# Side-chain changes in a nanobody against a bacterial monooxygenase

The target was an antibiotic biosynthesis monooxygenase from Gammaproteobacteria.

Target sequence: MAVHVLLESKIKSGQADQAIAFIQQNLDNVRSFDGCSQVKVLFDEPKQTMLFDEIWNSPDHHQRYIESISKSGVMATLVGFLEAPPTVSYLYPSAL

Starting nanobody, numbered sequentially along the chain: QVQLVESGGGLVQPGGSLRLSCAASGIDIRYVVVGWYRQAPGKQRELVARSLNGGITIYADSVKGRFTISRDNDKSTVYLQMNSLKPEDTAVYYCNIMEFDARLFEAHDSWGQGTQVTVSS

In silico complex, binder last:
Amino acid sequence: MAVHVLLESKIKSGQADQAIAFIQQNLDNVRSFDGCSQVKVLFDEPKQTMLFDEIWNSPDHHQRYIESISKSGVMATLVGFLEAPPTVSYLYPSAL
Amino acid sequence: QVQLVESGGGLVQPGGSLRLSCAASGIDIRYVVVGWYRQAPGKQRELVARSLNGGITIYADSVKGRFTISRDNDKSTVYLQMNSLKPEDTAVYYCNIMEFDARLFEAHDSWGQGTQVTVSS
């Protein structure tokens, strides 16, 4: 089955509410993108650390999404709320 | 190569207005974060305003309601309208662009050389 994609980032001080509003505007786009089956957005208690917990058909499907939002400026806008670009991990389910 | 050239600075009396311009070349500003920062003598460079894609703007508390960032994507130009200027606004103002590179997964900042704004009675 699919790949789990984890994107972890730190939100700039004082910008969590604006970042969340921006993310809300874009959730339908990512959730409907070809190959996406799940997007969950998780925060630590102070909303400084943010995690996108996603499931995609393949790393290539996720990369196509990243390229799409990079060309449209959505990725640059998201990163503008962050201390640095997210750390991205591609993880596969195990028999465990 | 991205190049940013600021203009429109100068000497103005308190309560006056100035409009700063930043001409960008070597980049399509539609898809980047643009902003204005300032640095007063002996102080750290600080954010003044940012314009994110999708009409989102962020302002420092000290300039809210007085300053307006805007951009003309077709002219590759970023503006800062500064109204009700105060002596505390005296600084060198810098244009900034942040772009995201999907292939490298990196953010890259470009800076102008700055334009002096002096608010003095």

Every structure and binding outcome described here was predicted by computation, and none was measured.

## 1. Y31K and A107S

The variant carrying Y31K and A107S was a much poorer predicted binder than the starting design, which remained the reference. Binder Y31, in CDR1, had rested against target S72 and G73, and binder A107, in CDR3, against target P85. With a charge and a hydroxyl introduced at these sites, the nanobody could not be placed reliably.

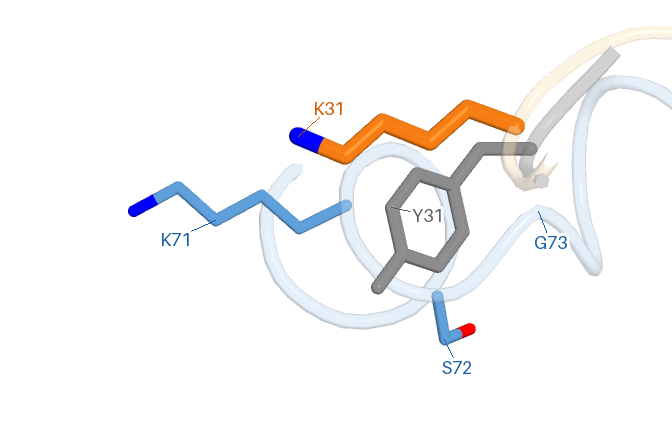
Y31K is overlaid on the reference pose beside target K71, S72 and G73, with the old side chain gray, the new one orange and target residues blue. The close-ups each come from a single predicted structure, whose polar contacts are dashed; the text goes by what most predictions agree on, which may be fewer bonds.

## 2. V33I, I56G and F105S

With V33I, I56G and F105S, predicted binding was greatly reduced. In the reference, binder V33 met target A76, binder I56 met target F22 and F81, and binder F105 lay against target M75, P85, P86 and V88. No dependable complex emerged, plausibly because glycine and serine stripped nonpolar surface from both CDR2 and CDR3.

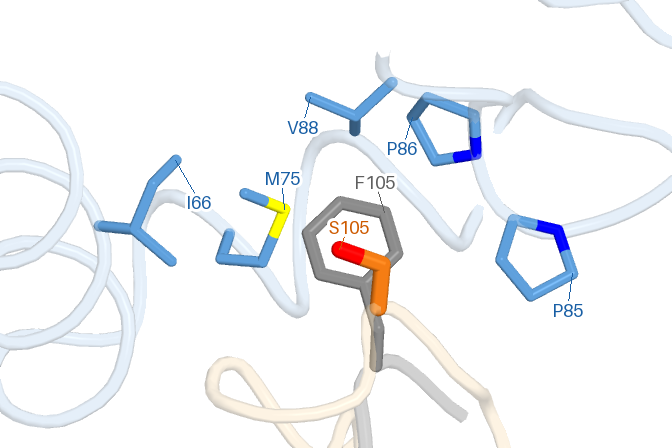
F105S is shown with target I66, M75, P85, P86 and V88.

## 3. V32L, I56M and F100D

Combining V32L, I56M and F100D gave a far poorer predicted binder. Binder V32 had made no steady contact, but I56 had met the target's phenylalanines and F100 had covered target M75, A76, V79 and P85. The cost of burying a carboxylate on that nonpolar patch may explain why the variant's placement was uncertain.

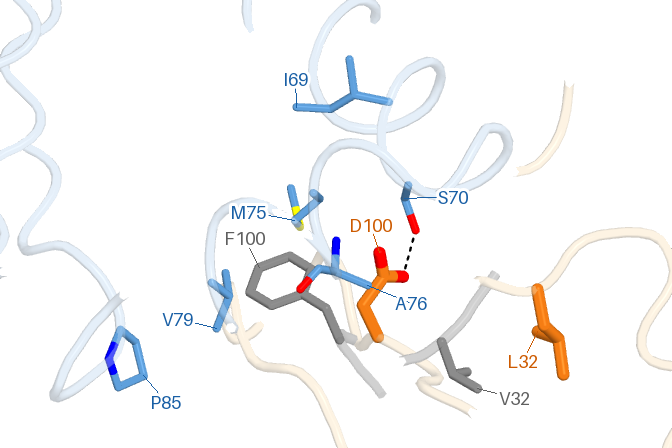
F100D and V32L appear with target I69, S70, M75, A76, V79 and P85.

## 4. M98W, F100M and A102L

After M98W, F100M and A102L, the nanobody was expected to be a much weaker binder. Its M98 had rested on target V79, as had its F100, while its A102 had only grazed target I66 and S70. No reliable pose was found. Added bulk and loss of the phenyl ring could each have spoiled the fit of CDR3.

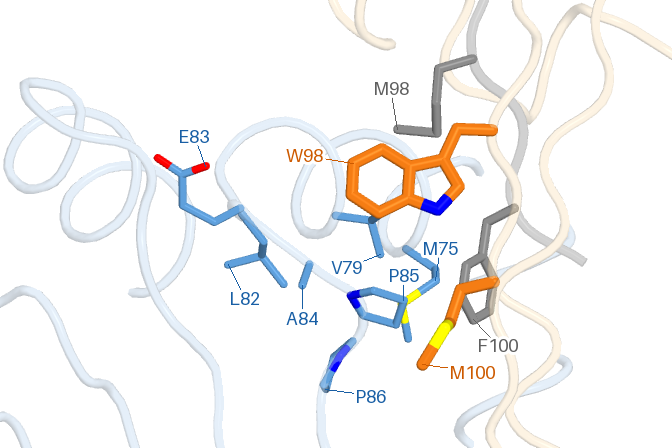
F100M and M98W are shown near target M75, V79 and L82 through P86.

## 5. N53S, I56M and F105L

The changes N53S, I56M and F105L sharply reduced predicted binding. Binder N53 had hydrogen-bonded to the backbone of target S72 and, through its own backbone, to target T77. Serine has less reach, and the other changes reshaped nonpolar contacts, but without a trustworthy complex the cause remained open.

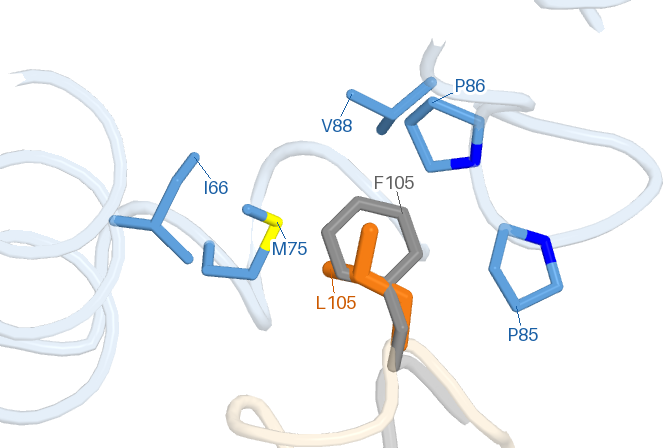
F105L is drawn among target I66, M75, P85, P86 and V88.

## 6. M98L and E106K

Pairing M98L with E106K produced a much poorer predicted binder. Binder M98 had contacted target V79, and binder E106 had only brushed target P85. The variant had no well-defined pose. Branched leucine may have fitted less well than flexible methionine, or the charge reversal may have been unfavorable.

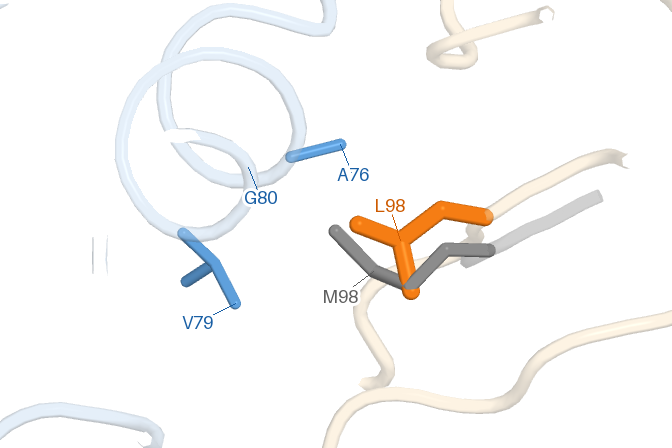
M98L is shown beside target A76, V79 and G80.

## 7. N53Y, I58K and F105V

When N53Y, I58K and F105V were introduced, predicted binding was greatly reduced. The binder lost its hydrogen-bonding asparagine and the ring beside the target's prolines, and gained a charge where I58 had lightly touched target Q15, Q18 and F81. Any of these could account for the lack of a convincing complex.

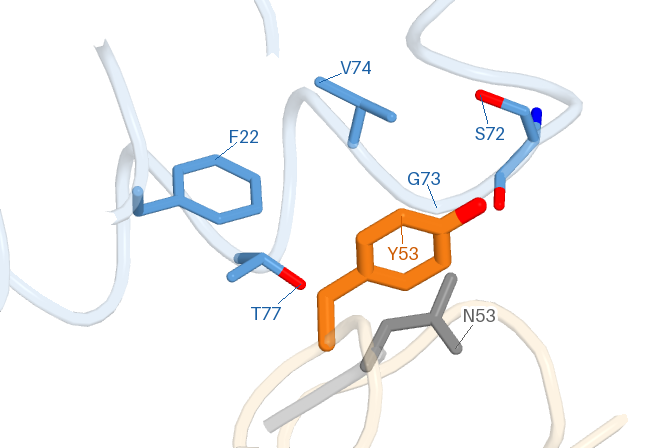
N53Y is overlaid on the reference pose with target F22, S72, G73, V74 and T77.

## 8. Y31W and I56L

The variant with Y31W and I56L was expected to be a weaker binder, so the starting design was still the reference. A larger ring replaced the one beside target S72 and G73, and the side chain facing target F22 and F81 branched differently. Even these conservative changes left the pose uncertain, suggesting that shape mattered at one site or both.

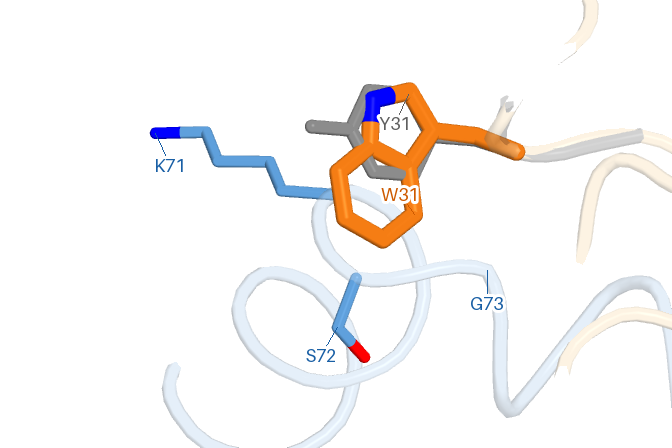
Y31W is overlaid on the reference pose near target K71, S72 and G73.

## 9. Y31T and R103K

With Y31T and R103K, predicted binding was improved, and this variant became the reference. Binder T31 kept the contacts with target S72 and G73, so these did not require a ring. Binder position 103 had no steady contact before or after. Binder N53 gained a hydrogen bond to target T77, which may have helped, although neither change could be credited alone.

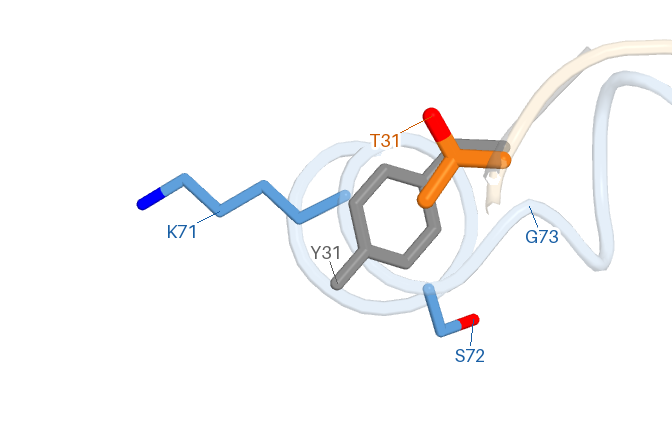
Y31T is shown with target K71, S72 and G73.

## 10. R50K and A107T

Adding R50K and A107T gave a better predicted binder, and both were carried into the new reference. Like the arginine, binder K50 hydrogen-bonded to the backbone of target G80 while lying near the positive charge of target K12. Binder T107 met target P85 as alanine had. These unchanged contacts did not explain the gain.

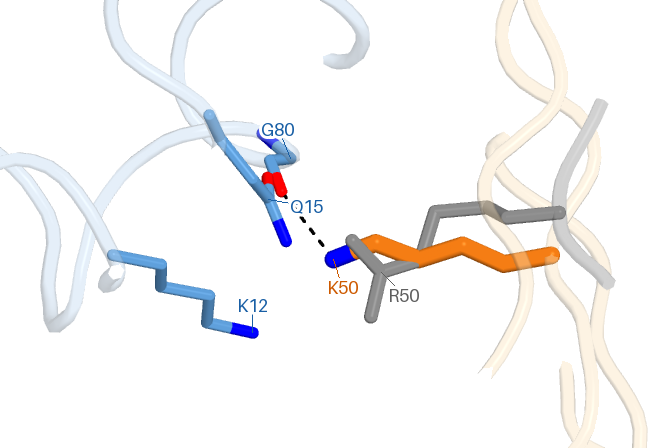
R50K appears beside target K12, Q15 and G80.

## 11. K50R, M98L and L104E

The combination of K50R, M98L and L104E was a far poorer predicted binder than the reference. Binder M98 had lain against target A76 and V79, whereas binder L104 had no steady partner. The variant could not be positioned with confidence. Arginine at binder position 50 had supported a pose before, so suspicion fell partly on M98L, shared with variant 6 but isolated in neither.

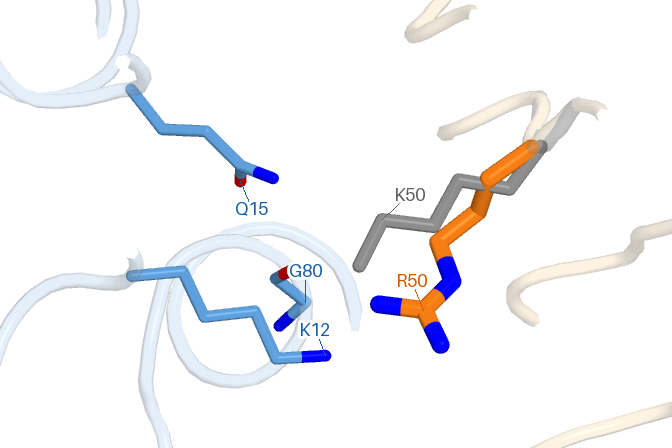
K50R is overlaid on the reference pose with target K12, Q15 and G80.

## 12. T31S, L52F and F100T

Following T31S, L52F and F100T, predicted binding was much reduced. Binder T31 had touched target S72, and binder L52 had fitted against target T77 and F81. No credible pose remained, perhaps because phenylalanine crowded the latter site or because the small T100 could not cover the patch around target M75 and V79.

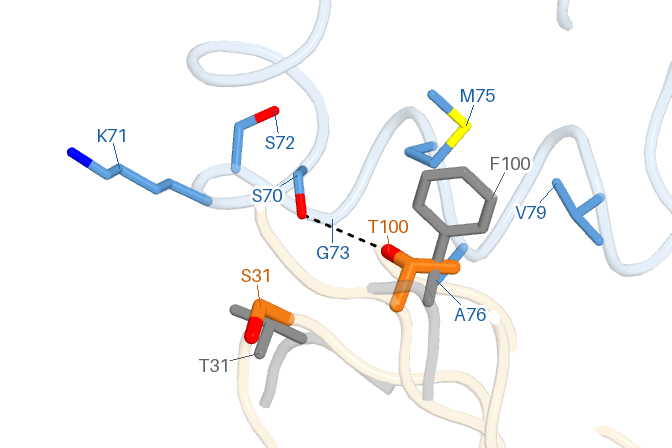
F100T and T31S are drawn with target S70 through G73, M75, A76 and V79.

## 13. T31A, T57S and T107I

A nanobody bearing T31A, T57S and T107I was expected to be a much weaker binder. Its A31 lost target S72 and only skimmed K71, G73 and A76, while its position 57 stayed marginally in touch with target Q18. Binder I107 reached target V79 and A84 as well as P85.

Elsewhere, binder F100 lost target A76, binder A102 lost target E67, and binder F105 exchanged target P85 for L7. The isoleucine may have gained its contacts at the expense of the rest of CDR3.

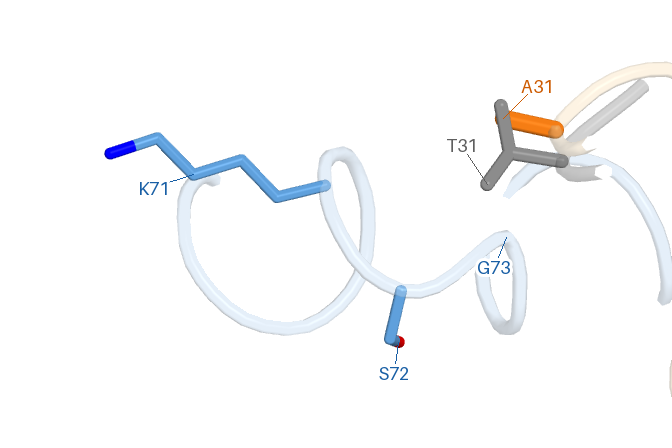
T31A is shown near target K71, S72 and G73.

## 14. T31Y and K50R

The reversions T31Y and K50R greatly reduced predicted binding. Binder Y31 touched target G73 in addition to S72, and binder R50 kept the hydrogen bond to the backbone of target G80, still near target K12. Binder A102 lost its contact with target E67, but these modest differences hardly explained so large a decline.

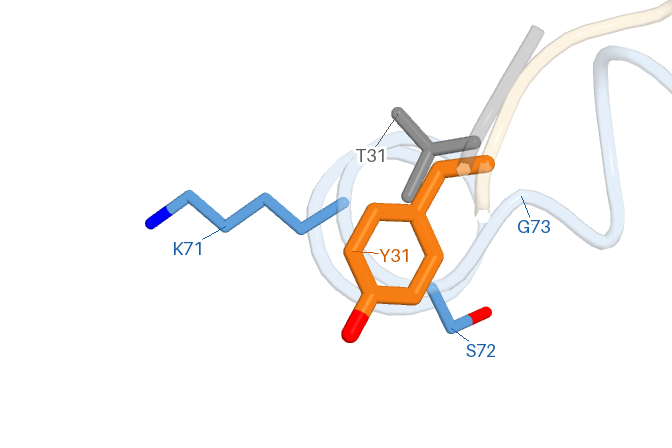
T31Y appears with target K71, S72 and G73.

## 15. T57S, I58T and F100Q

Together, T57S, I58T and F100Q made a far poorer predicted binder. Binder T57 had only grazed target Q18, but binder I58 had leaned on target Q15 and F81, and binder F100 on the patch around target M75. Polar replacements for these hydrophobic side chains probably contributed to the absence of a reliable pose.

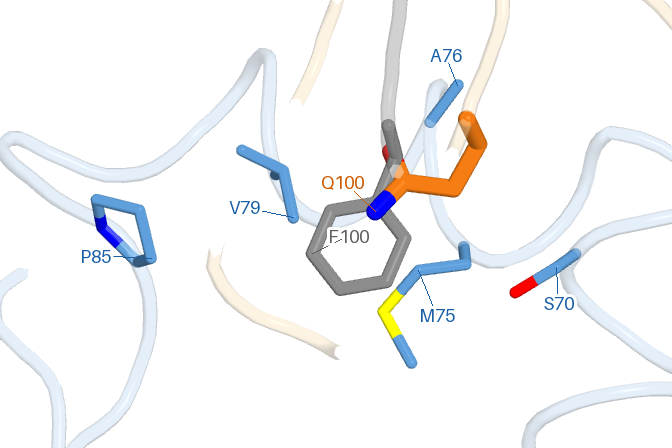
F100Q is shown among target S70, M75, A76, V79 and P85.

## 16. T31Y and A102P

With T31Y and A102P, predicted binding was essentially unchanged, and the reference was kept. Tyrosine met target S72 as threonine had, while binder position 102 moved from target E67 to S70. Either both changes were tolerated or their effects offset each other.

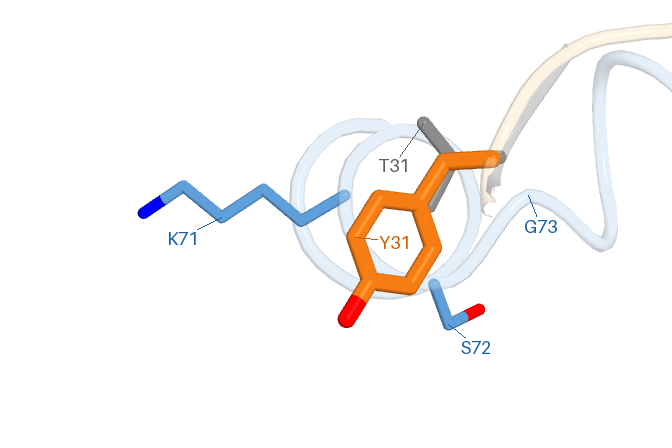
T31Y is drawn beside target K71, S72 and G73.

## 17. T31Y, K50R and G55D

The variant combining T31Y, K50R and G55D was expected to be a stronger binder and became the reference. Binder Y31 and R50 made the same contacts as in variant 14. The backbone hydrogen bond to target T77 passed from binder N53 to L52, while binder I58 lost target F81 and binder F100 lost target P85.

Only G55D separated this variant from variant 14, so it accounted for the difference between them. Yet neither glycine nor aspartate contacted the target steadily. The effect was presumably indirect: aspartate may have altered the conformation of CDR2 or offset positive charge around binder R50 and target K12.

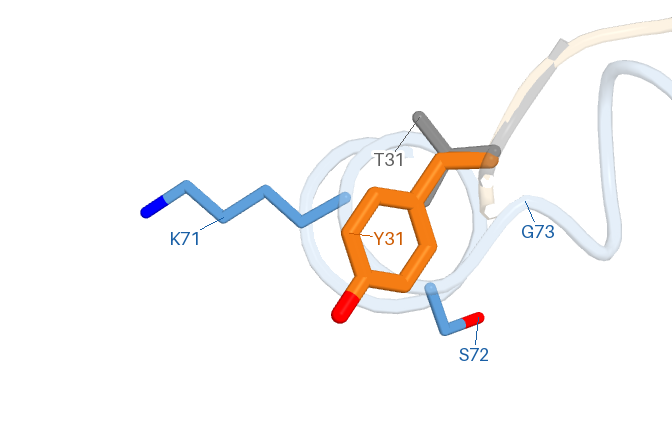
T31Y is shown alongside target K71, S72 and G73.

## 18. F100Q and F105I

Introducing F100Q and F105I left predicted binding greatly reduced, and neither change was kept. Binder F100 had covered target M75, A76 and V79, and binder F105 had met target I66, M75, P85, P86 and V88. No dependable complex was obtained, consistent with a need for broad nonpolar side chains on this surface.

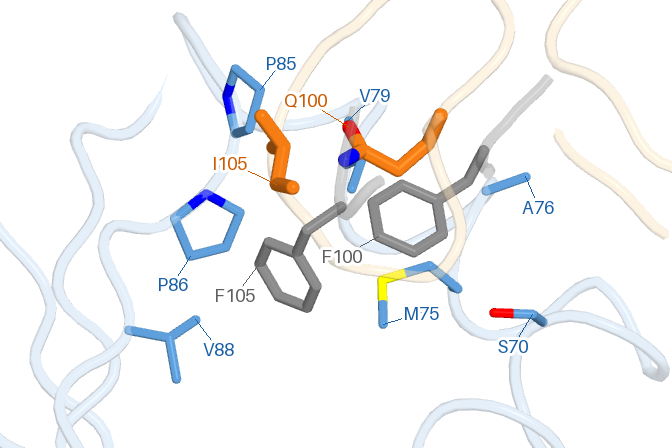
F100Q and F105I appear with target S70, M75, A76, V79, P85, P86 and V88.

## The final design and what the predictions favor

Variant 17 was the best design overall and a far better predicted binder than the start, with a confidently modelled interface. Because positions 31 and 50 had reverted, it differed from the start only by G55D, R103K and A107T.

Final sequence: QVQLVESGGGLVQPGGSLRLSCAASGIDIRYVVVGWYRQAPGKQRELVARSLNGDITIYADSVKGRFTISRDNDKSTVYLQMNSLKPEDTAVYYCNIMEFDAKLFETHDSWGQGTQVTVSS

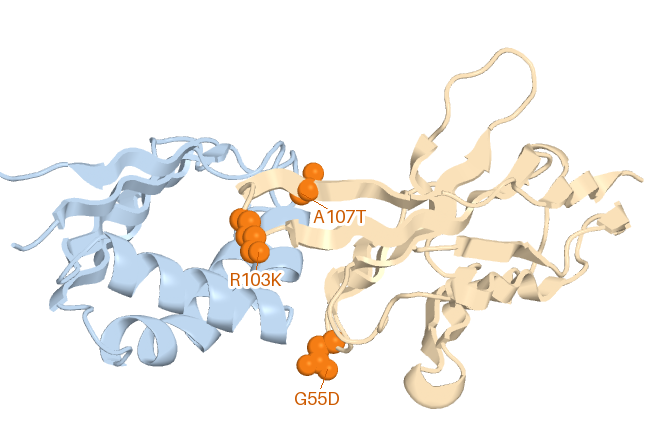
The final complex is shown with the target pale blue, the binder pale orange and the side chains that differ from the start as orange spheres.

The predictions favor a binder that covers the target's nonpolar surface with closely fitting hydrophobic side chains. In CDR3, these are phenylalanines at 100 and 105, spanning target M75, V79, P85, P86 and V88, and methionine at 98 against target V79. In CDR2, they are L52 against target F81 and I56 against target F22 and F81, while V33 in CDR1 meets target A76. Polar anchoring comes from arginine or lysine at binder position 50, bonded to the backbone of target G80, and from the binder backbone at 52 or 53, bonded to target T77.

At the edges, the predictions accept tyrosine or threonine at binder position 31 and alanine or threonine at 107, depending on the accompanying residues. Alongside binder Y31 and R50, they favor aspartate at 55 despite its lack of steady contact. They disfavor smaller or polar replacements for the CDR3 phenylalanines, and every variant that altered binder L52, N53, I56 or M98 was also a poorer predicted binder. Those changes always came with others, so the evidence supports preserving this core as a whole more firmly than any single residue within it.